# A minibinder against an MmcQ/YjbR family protein

The target is an MmcQ/YjbR family DNA-binding protein from Oscillospiraceae, or possibly one domain of it.

Target sequence: MSRPAQKQRLAAFAQEAFGVLPEYLWADSPGCFVLRHPISKKWFAVFMEVSGRRLGLESGEMVSIVNVKCDPLLIGSLLMEEGFFPAYHMNKSLWISILLDEKTGDKHIASLLEMSYEAVSLKRKKRRGAQEKSGELNP

Its site combined strands with several loops, and the 64-residue minibinder met it mainly through the binder's fourth helix and N-terminal segment.

Starting binder: QEFNFKKYLESRGIDFKKLRSMTPENAKEYIRKTLGLNEEDDDEAEDLYNLFEFLEEQRREKLQ

The two are predicted to dock like this:
């Protein structure tokens, strides 16, 4: 009776909340995938498997992380929390890494996933007056 | 199944072999120009490059 790993639970949350599915960027690394906003096409989550040494941990064992986009004003305070690290590979001014070792709770990470998803969404307040270019091409 | 990121870039006009042969600065510029990104979209070109770089790191580690 095995419980799904935290990243599988977070992927299930993203499917339920946002209607998005993992996209595996490299076929033989199923532990590494991205979540992408279906309208803006921008990535808001990057799941990686990395050595703990890459995060500054004492152990070099492989760990799972998720990178999410984060308001730069919040990054400093989040980096004070256990399990939060400067973004691995992603832009450290715009992303943060979260260790998926069960110590940071699912609800906390899910709320950060939602914030990241909203950060890459289209701007809603300007949609009422602007007509998008519809590709009405006369055949 | 092959790598979805490569197909994504290729569908947008990015030649993956060309990208691999470039310096980081040239690669980001190539991505920006090929995708029609402007200054406000500069972080997208960097995100794409950083994902490409992570992919190359993974590829090299598998070959060792």
């Amino acid at each position: 009776m095995s419980r799904p790993a935290q990243k599988q639970r977070l992927a299930a949350f993203a499917q339920e909340a946002f209607g998005v599915l993992p996209e595996y960027l490299w076929a033989d690394s199923p532990g590494c995938f991205v979540l992408r906003h279906p309208i803006s096409k921008k990535w808001f989550a990057v799941f990686m498997e990395v050595s703990g040494r890459r995060l500054g941990l004492e152990s070099g064992e492989m760990v799972s992380i998720v990178n999410v986009k984060c308001d730069p004003l919040l990054i400093g305070s989040l980096l004070m929390e256990e399990g939060f690290f400067p973004a691995y590979h992603m832009n450290k001014s715009l992303w943060i890494s979260i260790l998926l070792d069960e110590k940071t709770g699912d609800k906390h990470i899910a709320s950060l996933l939602e914030m990241s998803y909203e950060a890459v969404s289209l701007k809603r307040k300007k949609r009422r007056g602007a007509q998008e270019k519809s590709g009405e091409l006369n055949p | 199944q092959e790598f979805n990121f490569k197909k994504y870039l290729e569908s947008r006009g990015i030649d993956f072999k060309k990208l691999r042969s470039m310096t980081p600065e040239n690669a980001k510029e190539y991505i920006r120009k090929t995708l029609g990104l402007n200054e406000e979209d500069d972080d997208e070109a960097e995100d794409l490059y950083n994902l490409f770089e992570f992919l190359e790191e993974q590829r090299r580690e598998k070959l060792q």

All structures and outcomes here are a model's predictions, plausible but untested by experiment. Each step made one or two swaps in the reference, meaning the best binder so far, and was compared with it.

## The middle of helix 4

The first step, E53L, left computed binding about level. The binder's glutamate had rested against the target's H89, whereas leucine only grazed it, so that contact seemed dispensable. The reference stayed as it was.

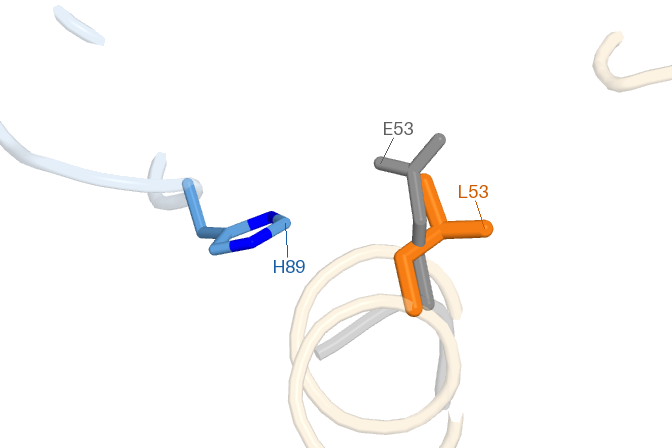
E53L beside the target's H89, with the old side chain gray, the new one orange and target residues blue. Throughout, dashed lines are the polar contacts of just the one model drawn; the text goes by what most predictions agree on, which may be fewer bonds.

With L51I and E57R together, computed binding fell steeply, and the pair was dropped. The binder's L51 had packed against the target's W43, V46 and M90, while its E57 hydrogen-bonded to the target's Y88 and H89. No reliable complex emerged. Isoleucine branches closer to the backbone and arginine reverses a charge, so either could have been responsible.

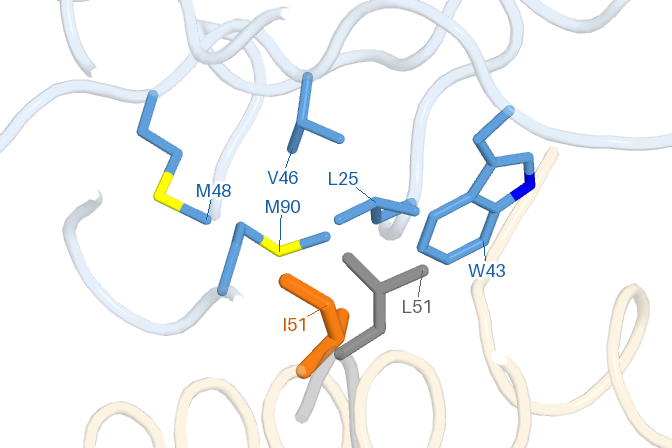
L51I with the target's L25, W43, V46, M48 and M90.

L51Q alone was expected to be a far weaker binder and was also rejected. The model could not place it with confidence. Leucine had sat among the target's nonpolar W43, V46 and M90, where a glutamine amide would probably give up water without finding good replacement partners.

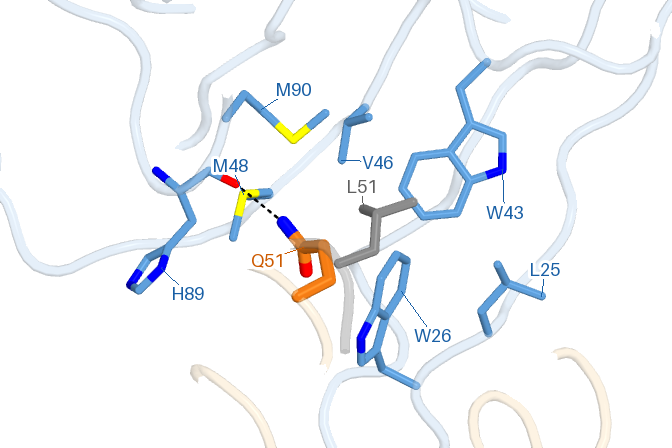
L51Q among target residues including W43, V46 and M90.

Computed binding went down with Q1E and F54V, so neither was kept. The binder's F54 had spanned the target's W26, C32, M48, Y88 and H89; the smaller valine no longer reached C32 or Y88. The binder's D47 also lost its hold on the target's M90 and its hydrogen bond to W95. Losing the ring was the likelier cause, since the new E1 merely brushed the target's D28, but the swaps were not separated.

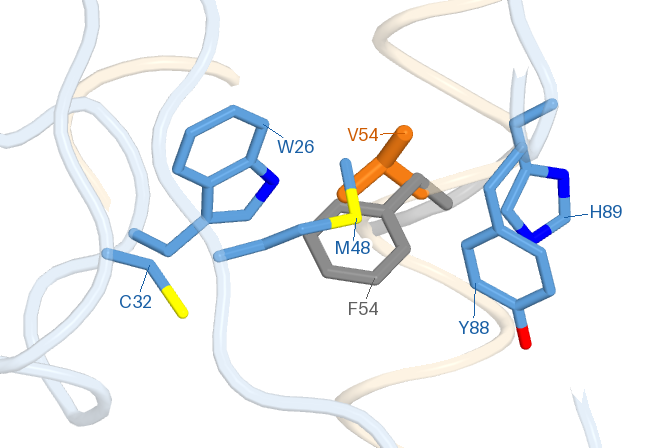
F54V with the target's W26, C32, M48, Y88 and H89.

## Along the polar edge

D43L sent computed binding sharply down and was discarded. The binder's aspartate had formed a salt bridge with the target's K69, which leucine cannot do. No dependable pose remained, suggesting that an acid here helped to position the helix.

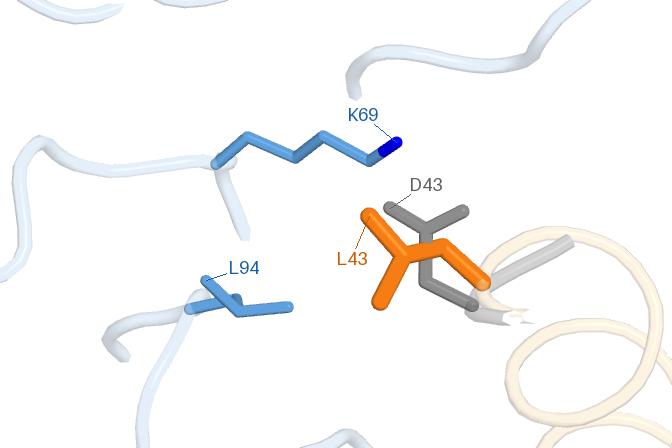
D43L near the target's K69 and L94.

The pairing of D47G and E61F was likewise expected to be a much weaker binder, and the reference held. The binder's D47 had paired with the target's K69, packed against M90 and W95, and hydrogen-bonded to W95. Its E61 had paired with the target's R54. Both salt bridges became impossible, and glycine tends to loosen a helix, but without a trustworthy complex the blame could not be divided.

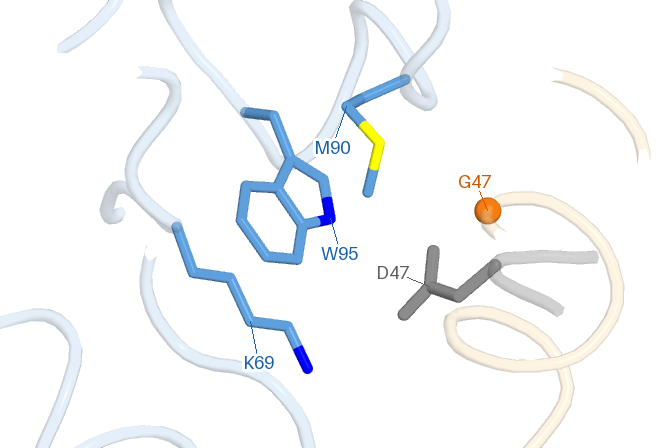
D47G with the target's K69, M90 and W95.

N50S raised computed binding and became the reference. Like asparagine, serine hydrogen-bonded to the backbone of the target's H89 and lay against M90. The binder's E53 gained a hydrogen bond to H89, and its E57 now leaned on that histidine and the target's R54. The shorter side chain may have let the helix settle closer.

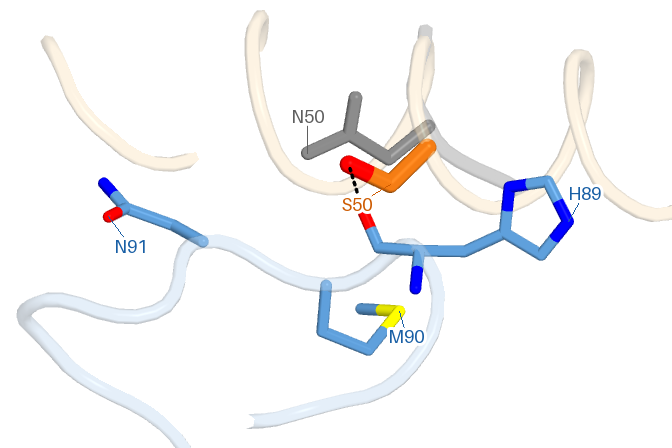
N50S beside the target's H89, M90 and N91.

## Around the target's W26 loop

E53R with L55Y made no real difference to computed binding and was not retained. Arginine gave up the glutamate's hydrogen bond to the target's H89, while tyrosine lay against the target's W26 as leucine had. The binder's K62 lost its salt bridge to the target's D28, with no evident net cost.

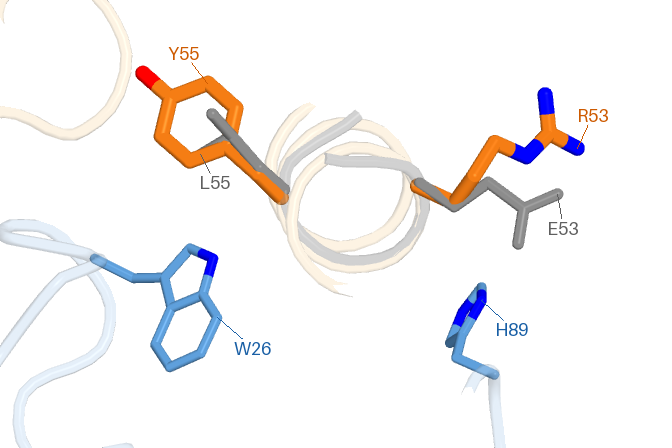
L55Y and E53R with the target's W26 and H89.

After F3Y and L55Q, computed binding was again about the same, and the reference stood. Tyrosine kept the phenylalanine's packing on the target's E23 and L25, adding contact and a backbone hydrogen bond with Y24. Glutamine still covered the target's W26, so binder position 55 apparently did not require a hydrophobic residue.

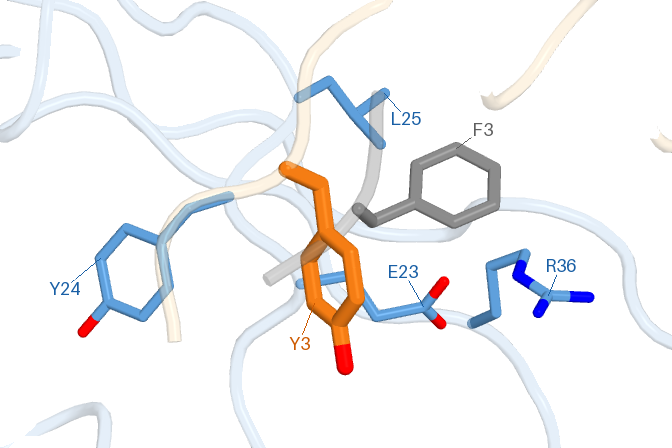
F3Y near the target's E23, Y24, L25 and R36.

F3K plus F5L was expected to be a stronger binder, and both were carried forward. Lysine abandoned the phenylalanine's packing on the target's E23 and L25, scarcely reaching Y24. Leucine at binder position 5 kept the packing and backbone hydrogen bond with the target's L25 but lost W43. Meanwhile, the binder's L51 gained a backbone hydrogen bond to the target's W26. Shedding the rings may have improved the seating, though neither swap was tested alone.

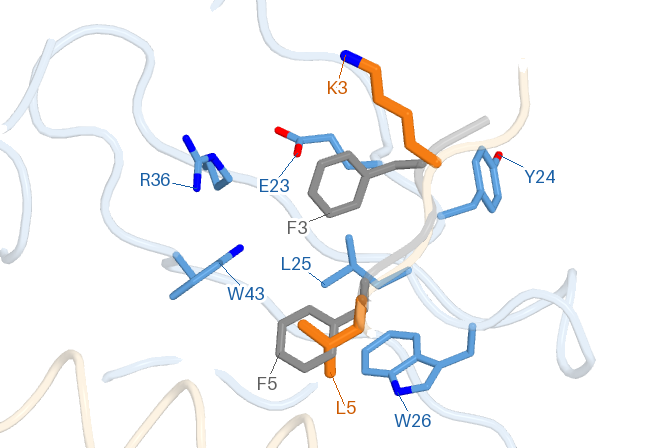
F5L and F3K with target residues including E23, Y24, L25 and W43.

Computed binding went up with L48Y and Q58I, giving a new reference. Tyrosine packed against the target's W43, as leucine had. Isoleucine traded the glutamine's hydrogen bond to the target's S29 for packing across W26, D28 and S29. The binder's D47 also reached the target's W43, and its F54 reached V50. Fuller cover of the two tryptophans could explain the gain, which belonged to the pair.

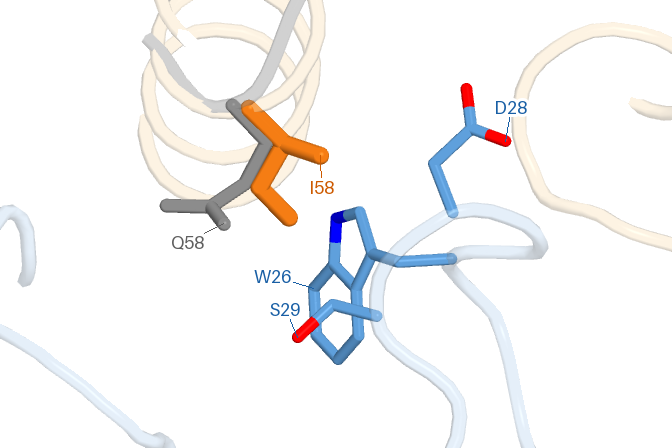
Q58I with the target's W26, D28 and S29.

Combining E2Y with L51M brought computed binding far down, and both were set aside. Tyrosine just touched the target's L25, where glutamate had made no lasting contact. Methionine kept the leucine's neighbours, the target's W26, W43, V46 and M90, but the backbone hydrogen bond to W26 disappeared. These modest changes did not fully explain the drop. A strict shape requirement at binder position 51 would fit all the swaps tried there, although tyrosine may have contributed.

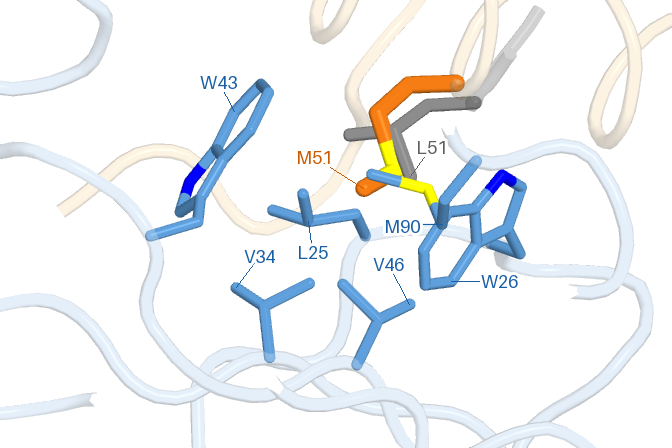
L51M among target residues including W26, W43, V46 and M90.

## Near the binder's termini

Computed binding hardly moved with L63Q, which was not adopted. Neither side chain, near the end of the binder's helix 4, made steady contact with the target.

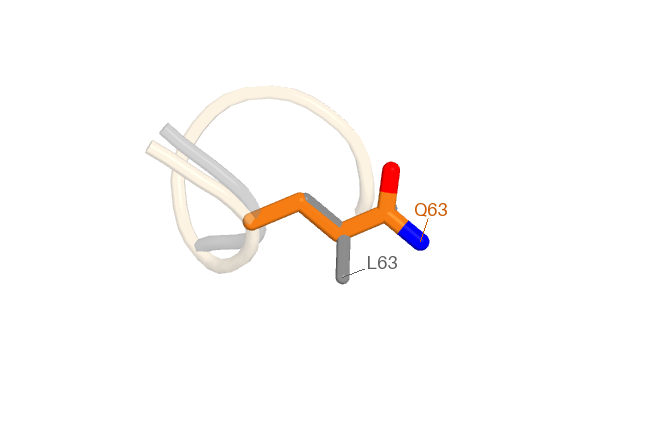
L63Q, with no target residue close enough to draw.

The K7E variant was expected to be a stronger binder and took over as the reference. Neither lysine nor glutamate engaged the target consistently, so contacts did not explain this. An acid near the start of the binder's first helix might stabilize it, or the altered charge might suit the target's basic residues.

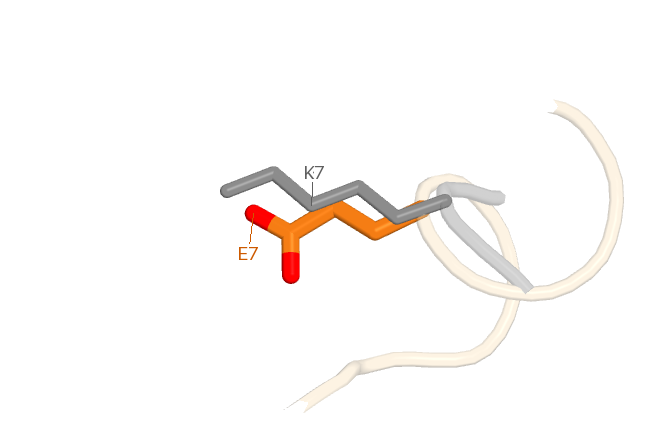
K7E, with no target residue within drawing range.

## The rim of the site

E44F together with L55A produced a large fall in computed binding, leaving the reference unchanged. The binder's E44 by now only skimmed the target's K42, and phenylalanine packed against that lysine. Alanine nearly lost the leucine's contact with the target's W26, and the binder's E53 let go of H89. Uncovering the tryptophan would fit the earlier tolerance of tyrosine and glutamine, but removing an acid beside a lysine could also have hurt.

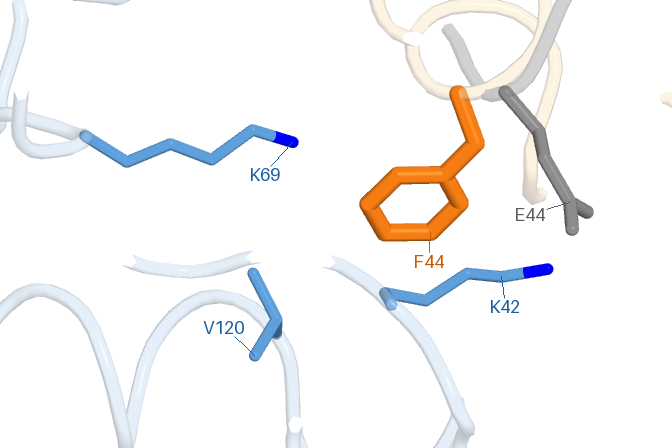
E44F near the target's K42, K69 and V120.

E61D was expected to be neither a stronger nor a weaker binder, and was passed over. Aspartate preserved the salt bridge to the target's R54, suggesting that either length of acid would serve.

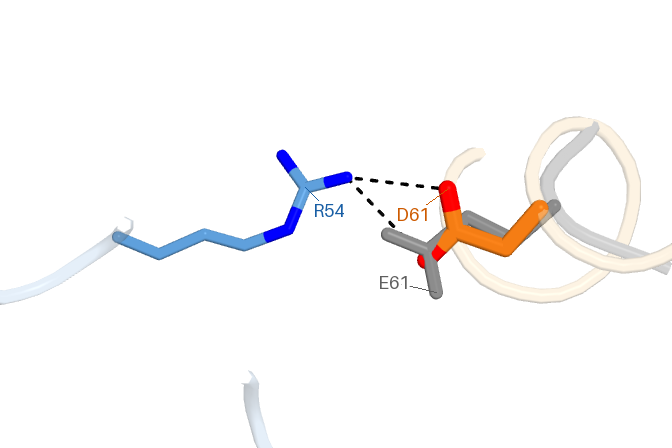
E61D beside the target's R54.

N4W with D43E also left computed binding essentially unchanged and was not kept. Tryptophan spread across the target's Y24, L25, W26 and A27, where asparagine had met only L25. The binder's D43 had by then only a faint contact with the target's L94; glutamate packed there and restored the salt bridge to K69. However, the binder's S50 lost packing on the target's H89 and its E53 lost the hydrogen bond there, perhaps offsetting the gains.

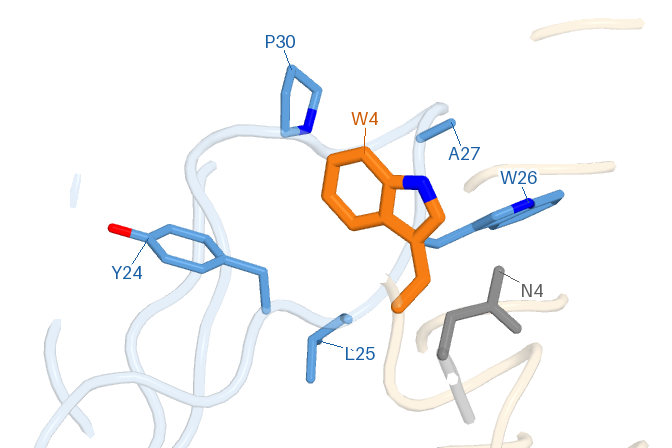
N4W with the target's Y24, L25, W26, A27 and P30.

## What the target wants

The best design carried F3K, F5L, K7E, L48Y, N50S and Q58I. It was expected to be a far stronger binder than the start, and its interface was modelled with confidence.

Final binder: QEKNLKEYLESRGIDFKKLRSMTPENAKEYIRKTLGLNEEDDDEAEDYYSLFEFLEEIRREKLQ

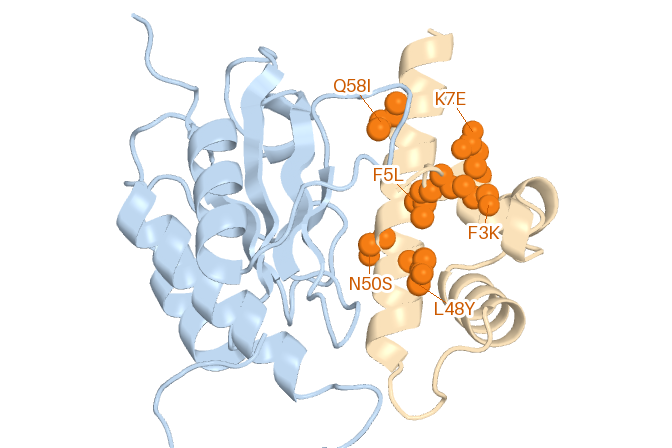
The final complex, with the target pale blue, the binder pale orange and side chains that differ from the start as orange spheres.

The predictions favored a helix with a nonpolar centre. Binder position 51 did best as leucine, against the target's W26, W43, V46 and M90, and position 54 as phenylalanine, against the target's W26, C32, M48, V50 and H89. Tyrosine at 48 and isoleucine at 58 were favored as a pair, while position 55 accepted varied side chains long enough to cover the target's W26.

Around that centre, the predictions favored acids: at binder positions 43 and 47 near the target's K69, at 57 by its Y88, H89 and R54, and at 61 opposite R54. A small hydrogen-bonding serine suited binder position 50, against the target's H89 backbone. At the binder's N-terminus, K3 and L5 were preferred together, with L5 holding the target's L25, and glutamate was preferred at 7. Positions 53 and 63 appeared permissive.

The clearest things to avoid, by these predictions, were a polar residue at binder position 51 and a nonpolar one at 43. Paired swaps also argued, less decisively, against reshaping 51, shrinking 54 or 55, and removing the acids at 44, 47, 57 or 61. Extra contact alone did not reliably raise computed binding.